The target is an archaeal CheY, a response regulator that relays signals in chemotaxis. The site spans two helices and nearby loops, with acidic residues on one side and lysines on the other.

Target sequence: MAKILVVDDSFDDLETIKQVLETKKHEVTVATNGAQALNAAKITNFDLILLDIQMPTLSGYDLIGLLKEKMNGRTKVVFVSIIPRREADLTEVDGFIQKPFSPKAVLEEVGRMLAA

The starting binder, an antibody Fv: VH: EVQLQESGPSLVKPSQTLSLTCSVTGDSITSDAYSWIRKFPGNKLEYMGYISSKGVTYYHPSLKSRISITRDTSKNQYYLQLNSVTTEDTATYYCASVLLGVWGAGTTVTVSS VL: DIVLTQSPATLSVTPGDSVSLSCRASQSVDKIVHWYQQKSHESPRLLIKYADKLMSGIPSRFSGSGSGTDFTLSINSVETEDFGMYFCQQVYDWPPTFGGGTKLEIK

Predicted complex (target, then binder):
Amino acid sequence: MAKILVVDDSFDDLETIKQVLETKKHEVTVATNGAQALNAAKITNFDLILLDIQMPTLSGYDLIGLLKEKMNGRTKVVFVSIIPRREADLTEVDGFIQKPFSPKAVLEEVGRMLAA
Amino acid sequence: EVQLQESGPSLVKPSQTLSLTCSVTGDSITSDAYSWIRKFPGNKLEYMGYISSKGVTYYHPSLKSRISITRDTSKNQYYLQLNSVTTEDTATYYCASVLLGVWGAGTTVTVSS
Amino acid sequence: DIVLTQSPATLSVTPGDSVSLSCRASQSVDKIVHWYQQKSHESPRLLIKYADKLMSGIPSRFSGSGSGTDFTLSINSVETEDFGMYFCQQVYDWPPTFGGGTKLEIK
């Protein structure tokens, strides 16, 4: 049972990921923008952050740098994005989920991250 | 209260294109994903595909070559287009919201000469 | 495609009986199964998401259980408005698929 932050401005994606992860009894916090994500990271040490790249105002690329100031060294980060894997800069993250995603893909990648 | 209503022709000839409209009231279509599902004679249900709140589509593999799901956010409508229909496409067609799980009443389409 | 097999095909009961409807998947779908009800002349109605999460507005006599391949929808003390068709759906992997349905009818 892990503490997971999900950051995405897409309500259907955000809610779907939350509900899928709750089937594994993870404690899921959601944020629809960078300000909400940074505030959540002040309060909670997350085991995993799922982070959309393409968001208005502050992209996932911008946000990961700011979040790293709030994270301990054990927190894993996974991008969840419409951007094809081969076009995404993955140097700052531990994993990747391609949109559109299946619940299978979410559960497999999250399971892999939390086992490592 | 979110409501969905399918509209379009009840009769389509073989080889033509079936076009249906899903009209959504009570919320913006950008707040959920929307799907098309059909029920064949004999009560078998088939998930045809969906369009996400951001306009990304995903289709059943058996329909991929002839299906299109689109939307018009200014009209708050989703559309189904199914090309090259045969009598095997005779079914009741439903649109549905994914997160809310709200379905329309369905529209019956018969494919016949 | 993941096949869902529902049993029984028809279940005849008297109001007040408690019943269980079965849905079995051809491979593991974790808990990513939903249940729908469709009464005559009505739209399908989402009852349960993710095997056991009762939707808002659905009576508490409905419950769900299961994980992996075997899933159950339970109705404690069936009421006259519960008669109709019940479908399970997996959305674990693409494409989503439905079971063949169970008809719940009055004995």

Numbering runs sequentially along each chain. Binder residues are marked heavy or light, and all others belong to CheY. Every structure and effect on binding here is a computed estimate, not a measurement. Each mutant is built on the best design so far, the working design, and compared with it.

## Mutant 1

If heavy Y50F + heavy Y58D were the only change, would binding stay the same?

Result: No, predicted binding falls sharply. Heavy Tyr58 rests against Pro100, while heavy Tyr50 has no steady contact. The mutant cannot be placed reliably on CheY, but aspartate is plausibly a poor substitute for a ring against proline.

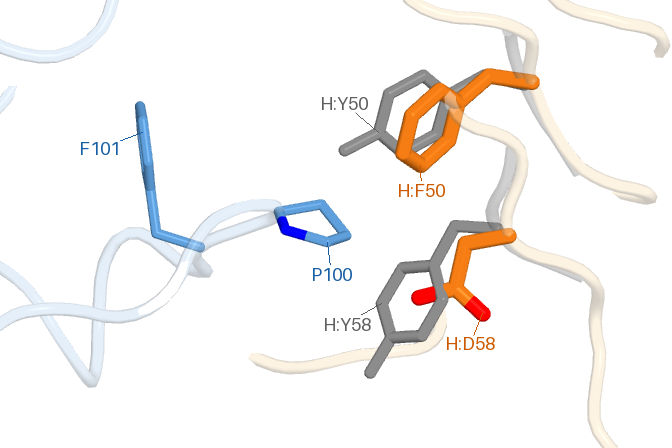
Heavy Y50F + heavy Y58D are overlaid on the earlier pose near Pro100 and Phe101, with old side chains gray, new ones orange and target residues blue. Throughout, dashed lines are the polar contacts of just the one model drawn; the discussion ignores those that don't recur across predictions.

## Mutant 2

Does heavy D32G + light Y50S push affinity up or down?

Result: Far down, in the prediction. Light Tyr50 covers Gln19, Val20 and Thr23, whereas heavy Asp32 only grazes Asp12. No dependable complex emerges, perhaps because serine is too small to cover that stretch of helix.

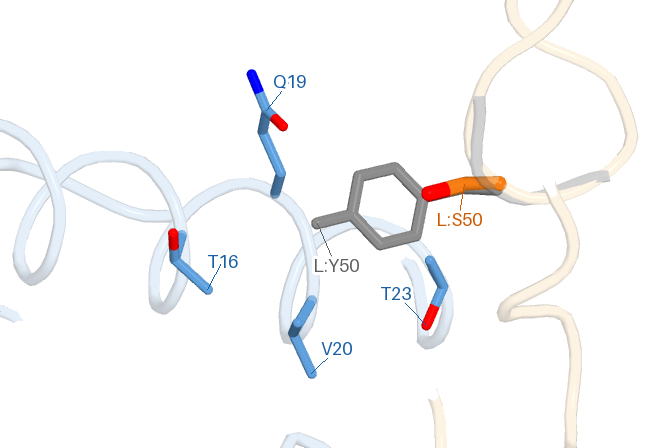
Light Y50S is overlaid on the earlier pose beside Gln19, Val20 and Thr23.

## Mutant 3

Would heavy S31D + light Y50R compromise the binder's hold?

Result: Yes, the modelled hold weakens greatly. Heavy Ser31 merely brushes Phe11, so suspicion falls on replacing the light Tyr50 ring with a flexible, charged chain. The new contacts are uncertain.

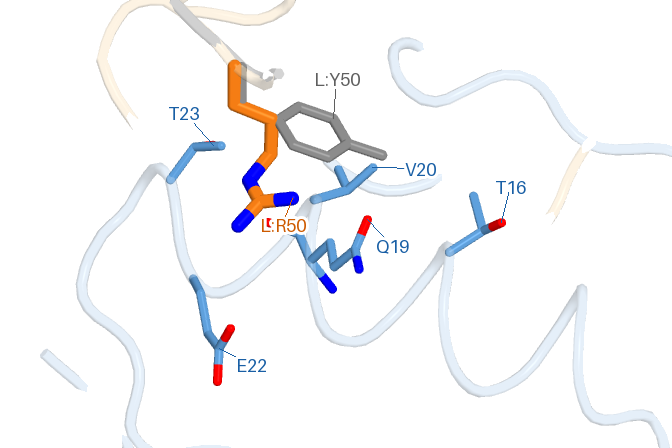
Light Y50R is overlaid on the earlier pose near Gln19, Glu22 and Thr23.

## Mutant 4

Is light Y50R + light Y92E bad news for binding?

Result: Yes, a large loss is predicted. Light Tyr92 lies against Lys104, and their backbones share a hydrogen bond. Glutamate might suit a lysine, but with two contacting rings gone, the mutant has no convincing placement.

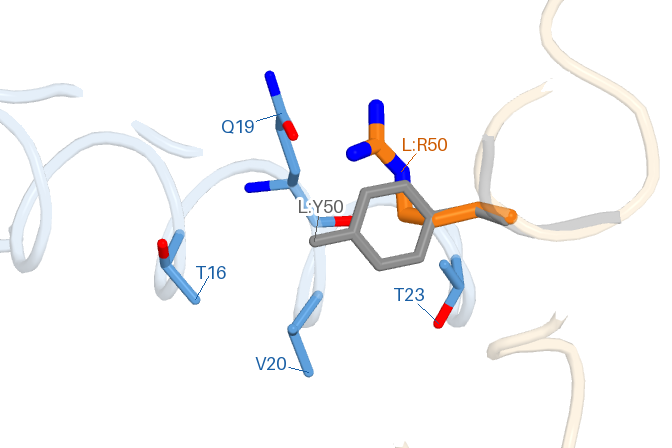
Light Y50R is overlaid on the earlier pose beside Thr16, Gln19, Val20 and Thr23.

## Mutant 5

Does heavy L99W + light Y50R favor binding or disfavor it?

Result: The prediction strongly disfavors it. Heavy Leu99 fits against Asp12 and Glu15, where tryptophan may be too bulky. The geometry is unresolved, however, and losing light Tyr50 could also explain the drop.

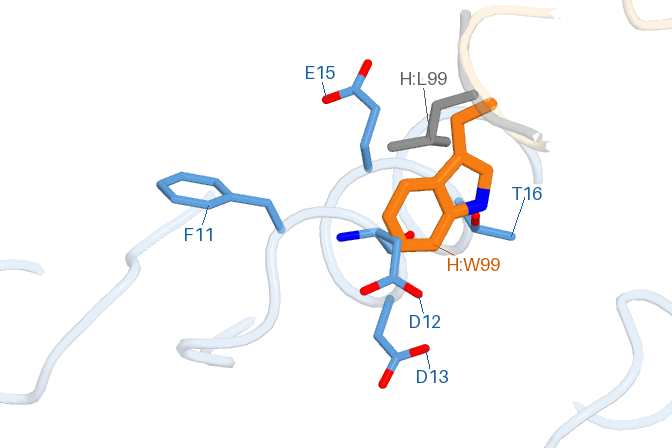
Heavy L99W is overlaid on the earlier pose near Asp12, Glu15 and Thr16.

## Mutant 6

Would heavy L99Y + light Y92F be preferred over the working design?

Result: No, it is expected to bind far worse. Light Tyr92, beside Lys104, loses only its hydroxyl, while heavy Leu99 becomes a larger ring. Crowding near Asp12 and Glu15 is possible, but no reliable structure shows it.

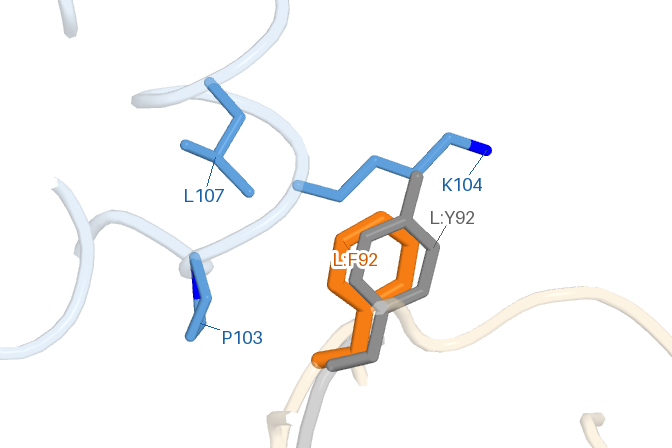
Light Y92F is shown with Pro103, Lys104 and Leu107.

## Mutant 7

With only light I32V + light Y92Q changed, would binding remain the same?

Result: No, computed binding drops steeply. Light Ile32 touches Pro103 and Leu107, next to where light Tyr92 meets Lys104. The new arrangement is unclear, though both mutations remove nonpolar surface that probably suits this helix.

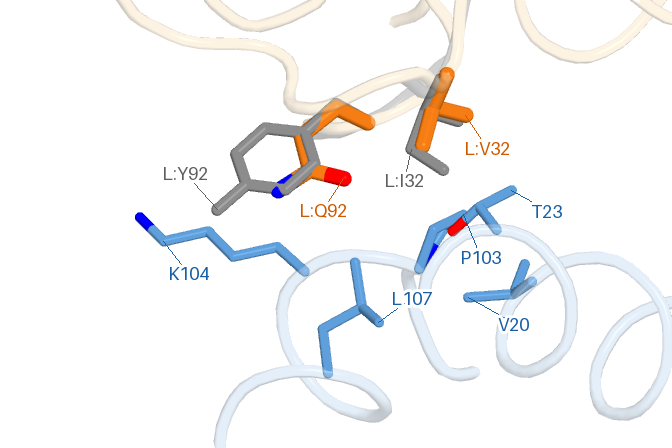
Light I32V + light Y92Q are overlaid on the earlier pose near Pro103, Lys104 and Leu107.

## Mutant 8

Which way does heavy S31R + heavy V56G move affinity?

Result: Up, by prediction, and this becomes the working design. Heavy Arg31 grazes Phe11 as serine did, and heavy Gly56 gives up valine's faint touch on Ile82. These contacts do not explain the gain, although added positive charge may suit the site's acidic side.

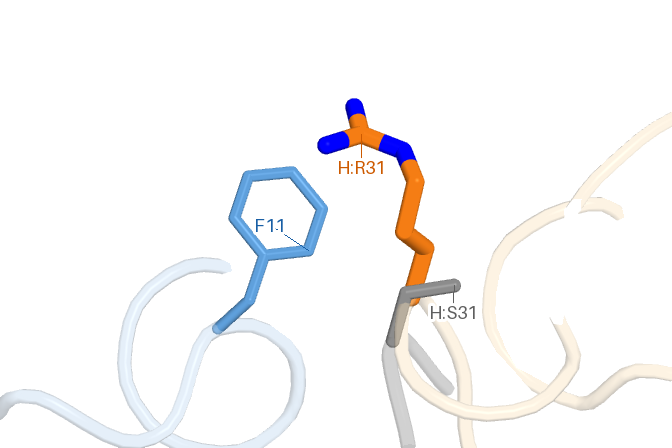
Heavy S31R is shown beside Phe11.

## Mutant 9

Is light K31L + light M55E likely to loosen the binder's grip?

Result: No, the modelled grip tightens, and both mutations are kept. Light Lys31 hardly reaches Thr23, whereas leucine settles against it, plausibly suiting threonine's methyl group. Light position 55 has no steady contact before or after, but its contribution cannot be excluded.

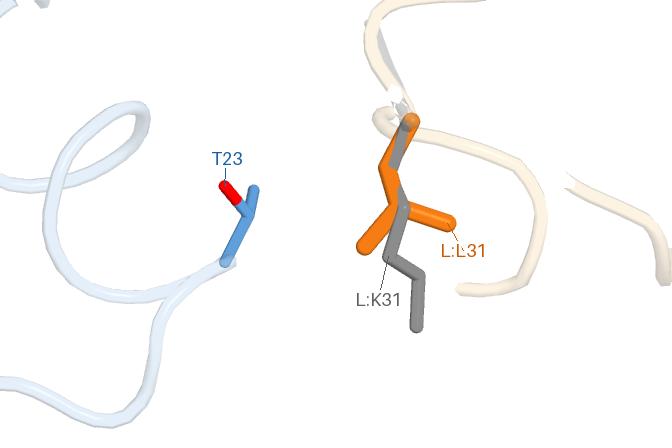
Light K31L is shown beside Thr23.

## Mutant 10

Does heavy G55E + light V91P spell trouble for binding?

Result: No, predicted binding improves, and both mutations carry forward. Heavy position 55 still has no steady contact, and light Pro91 skims Pro103 as valine did. Nearby, light Tyr92 gains contact with Pro103 and light Trp94 with Pro100, while heavy Ser53 loses its packing against Asp12. Proline may hold the light loop in a helpful shape.

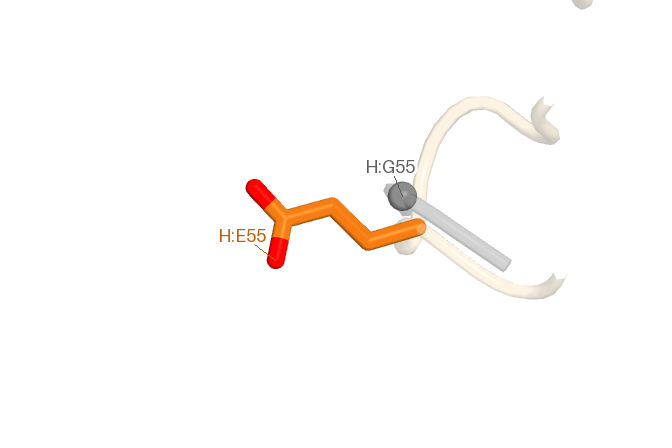
Heavy G55E is shown with no target residue close enough to draw.

## Mutant 11

Does heavy A33Y + heavy L99N help binding or hinder it?

Result: It greatly hinders computed binding. Heavy Tyr33 keeps alanine's Asp12 contact, reaches Thr16 and hydrogen-bonds to Asp13. Heavy Asn99 trades leucine's packing against Asp12 and Glu15 for a hydrogen bond to Thr16, and heavy Ser53 loses its bond to Ser10. The new bonds apparently fail to repay those losses.

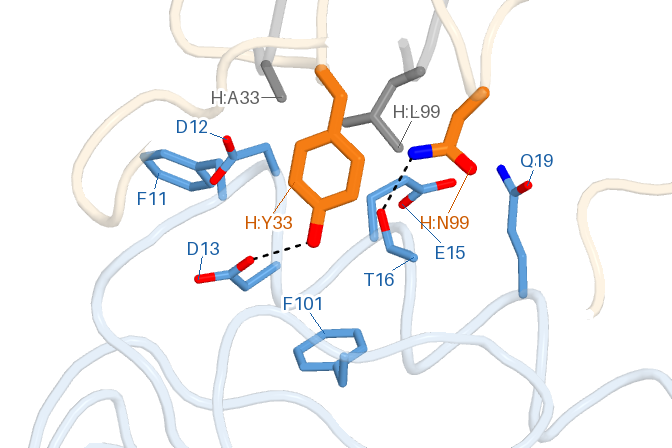
Heavy A33Y + heavy L99N are shown with Asp12, Asp13, Glu15 and Thr16.

## Mutant 12

Would heavy K54Y + light L31I engage CheY better than the working design?

Result: No, it is predicted to do much worse. Heavy Tyr54 touches Ser10, Ile82 and Lys99 and hydrogen-bonds to Asp13, but lysine's salt bridge to Asp9 is gone. Light Ile31 still meets Thr23, while light Trp94 leaves Pro100, Phe101 and Ser102. Either loss could outweigh the added packing.

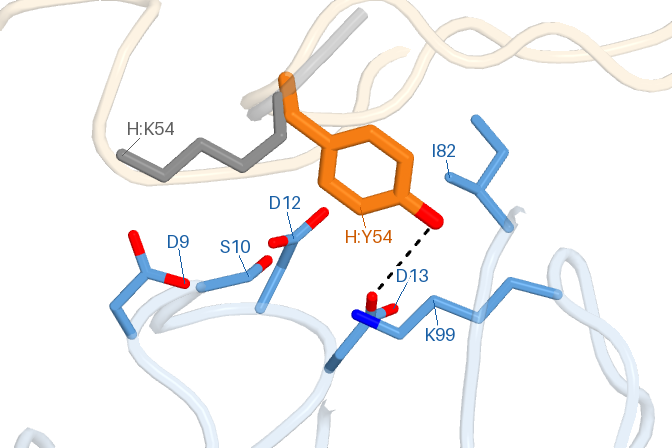
Heavy K54Y is shown with Asp9, Ser10, Asp13, Ile82 and Lys99.

## Mutant 13

If heavy L99N + light Y92Q were the sole difference, would binding hold steady?

Result: No, expected binding falls a long way, leaving no trustworthy pose. Polar amides probably cannot reproduce the packing of heavy Leu99 against Asp12 and Glu15, or of light Tyr92 against Pro103 and Lys104.

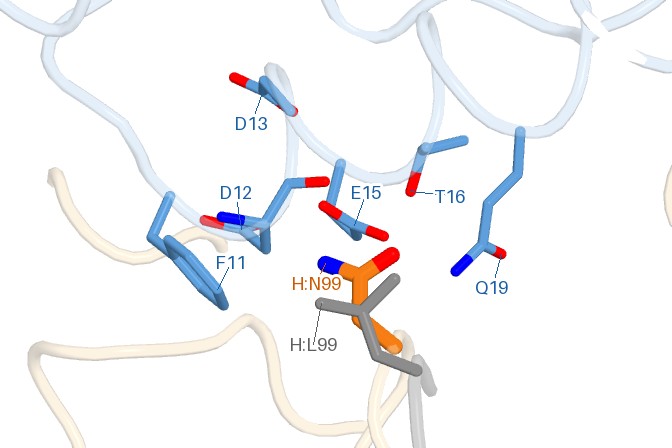
Heavy L99N is overlaid on the earlier pose near Asp12, Glu15 and Thr16.

## Mutant 14

Does light D93N + light W94N raise or lower affinity?

Result: It lowers predicted affinity. Light Asn93 still touches Lys104 but lacks the charge for aspartate's salt bridge. Light Trp94 spreads across Pro100, Phe101 and Ser102, whereas asparagine only just reaches Ser102. Both losses plausibly matter.

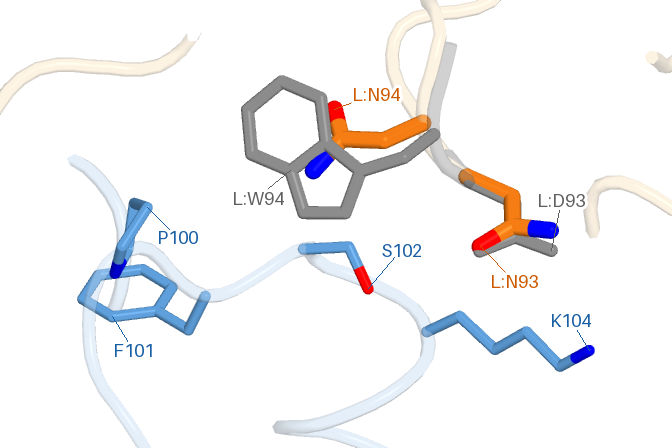
Light D93N + light W94N are shown with Pro100, Phe101, Ser102 and Lys104.

## Mutant 15

Would heavy L99K + light D30W weaken the hold on CheY?

Result: Yes, severely, according to the prediction. Light Asp30 forms a salt bridge with Lys24, which tryptophan cannot do. Lysine at heavy position 99 looks suited to Asp12 and Glu15, yet no credible complex emerges to support that pairing.

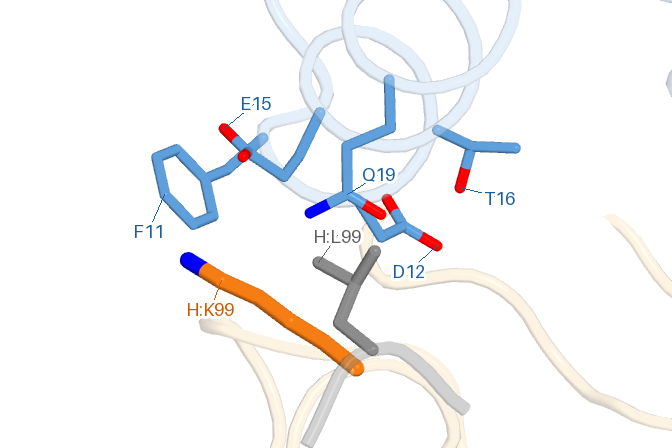
Heavy L99K is shown near Asp12, Glu15 and Thr16.

## Mutant 16

Is heavy A33T + light D93Q bad news for the interaction?

Result: Yes, modelled binding is far weaker, with no clear placement. Glutamine cannot keep the salt bridge from light Asp93 to Lys104, and branched threonine may fit poorly where heavy Ala33 meets Asp12.

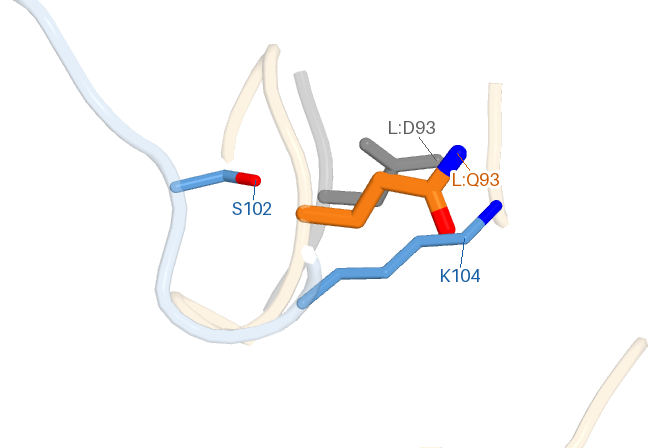
Light D93Q is overlaid on the earlier pose beside Ser102 and Lys104.

## Mutant 17

Does light Y50D + light D93E work for binding or against it?

Result: Heavily against it, as computed. Light Asp50 still touches Thr23 but loses tyrosine's packing and hydrogen bond with Gln19. Light Glu93 keeps the Lys104 salt bridge without aspartate's packing, and light Trp94 comes away from Pro100, Phe101 and Ser102. Preserving the charge pair seems insufficient when so much fit is lost.

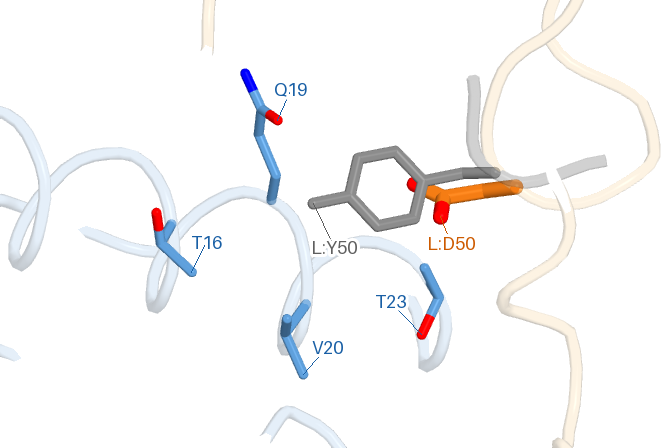
Light Y50D is shown with Thr16, Gln19, Val20 and Thr23.

## Mutant 18

Would heavy S52R + heavy S53G be a better choice than the working design?

Result: No, it is predicted to bind less well. Heavy Ser52 only brushes Asp12, whereas arginine forms salt bridges with Asp12 and Asp13, and heavy Lys54 gains bonds to CheY's Asp52 and Gln54. But glycine drops the hydrogen bonds from heavy Ser53 to Ser10 and Asp12, heavy Ala33 leaves Asp12, and light Trp94 leaves Pro100. The original network may be worth more than the added charge pairs.

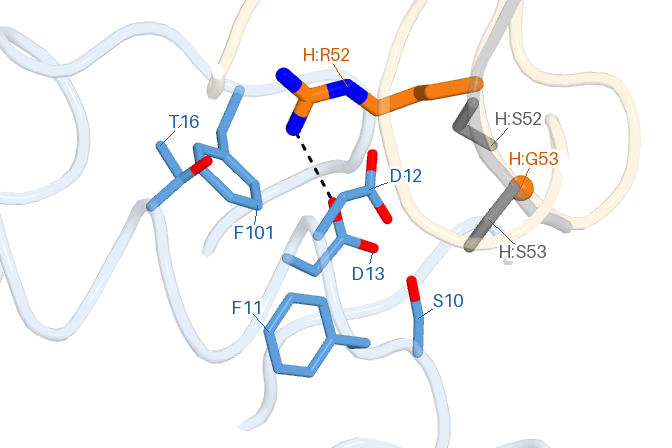
Heavy S52R + heavy S53G are shown with Ser10, Asp12 and Asp13.

## What CheY wants from a binder

The best design is mutant 10, predicted to bind far better than the start. It carries heavy S31R + G55E + V56G and light K31L + M55E + V91P.

Final sequence: VH: EVQLQESGPSLVKPSQTLSLTCSVTGDSITRDAYSWIRKFPGNKLEYMGYISSKEGTYYHPSLKSRISITRDTSKNQYYLQLNSVTTEDTATYYCASVLLGVWGAGTTVTVSS VL: DIVLTQSPATLSVTPGDSVSLSCRASQSVDLIVHWYQQKSHESPRLLIKYADKLESGIPSRFSGSGSGTDFTLSINSVETEDFGMYFCQQPYDWPPTFGGGTKLEIK

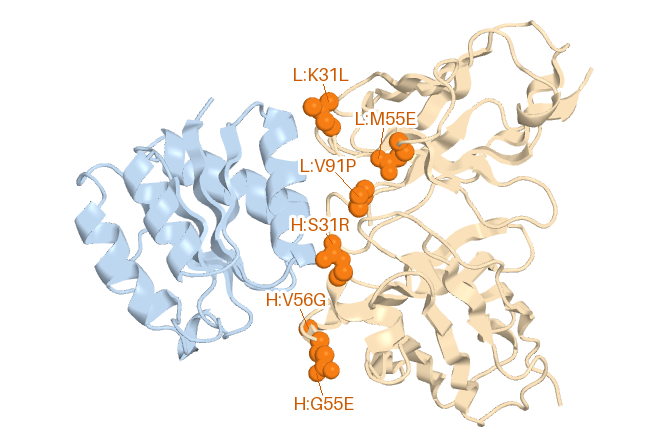
The final complex shows CheY in pale blue and the binder in pale orange, with side chains that differ from the start as orange spheres.

The predictions favor keeping the central contacts and adjusting their surroundings, since every gain comes from positions that had little or no contact. All mutations come in pairs, so preferences at single positions remain inferences.

On the acidic side, the favored design has small heavy Ala33 against Asp12, heavy Ser53 hydrogen-bonding to Ser10 and Asp12, positive heavy Lys54 paired with Asp9, and medium-sized, nonpolar heavy Leu99 against Asp12 and Glu15. On the other side, acidic light Asp30 and light Asp93 meet Lys24 and Lys104.

Aromatic rings supply much of the remaining fit: light Tyr50 on Gln19 and Thr23, light Tyr92 on Pro103 and Lys104, light Trp94 along Pro100 to Ser102, and heavy Tyr50 and heavy Tyr58 on Pro100. Aliphatic light Leu31 and light Ile32 fill in at Thr23 and Pro103.

The predictions argue against trading those rings for polar or charged side chains, making heavy Leu99 bulkier or more polar, and breaking the existing salt bridges. They also warn that a mutant can gain new contacts and still fare worse when established ones slip away.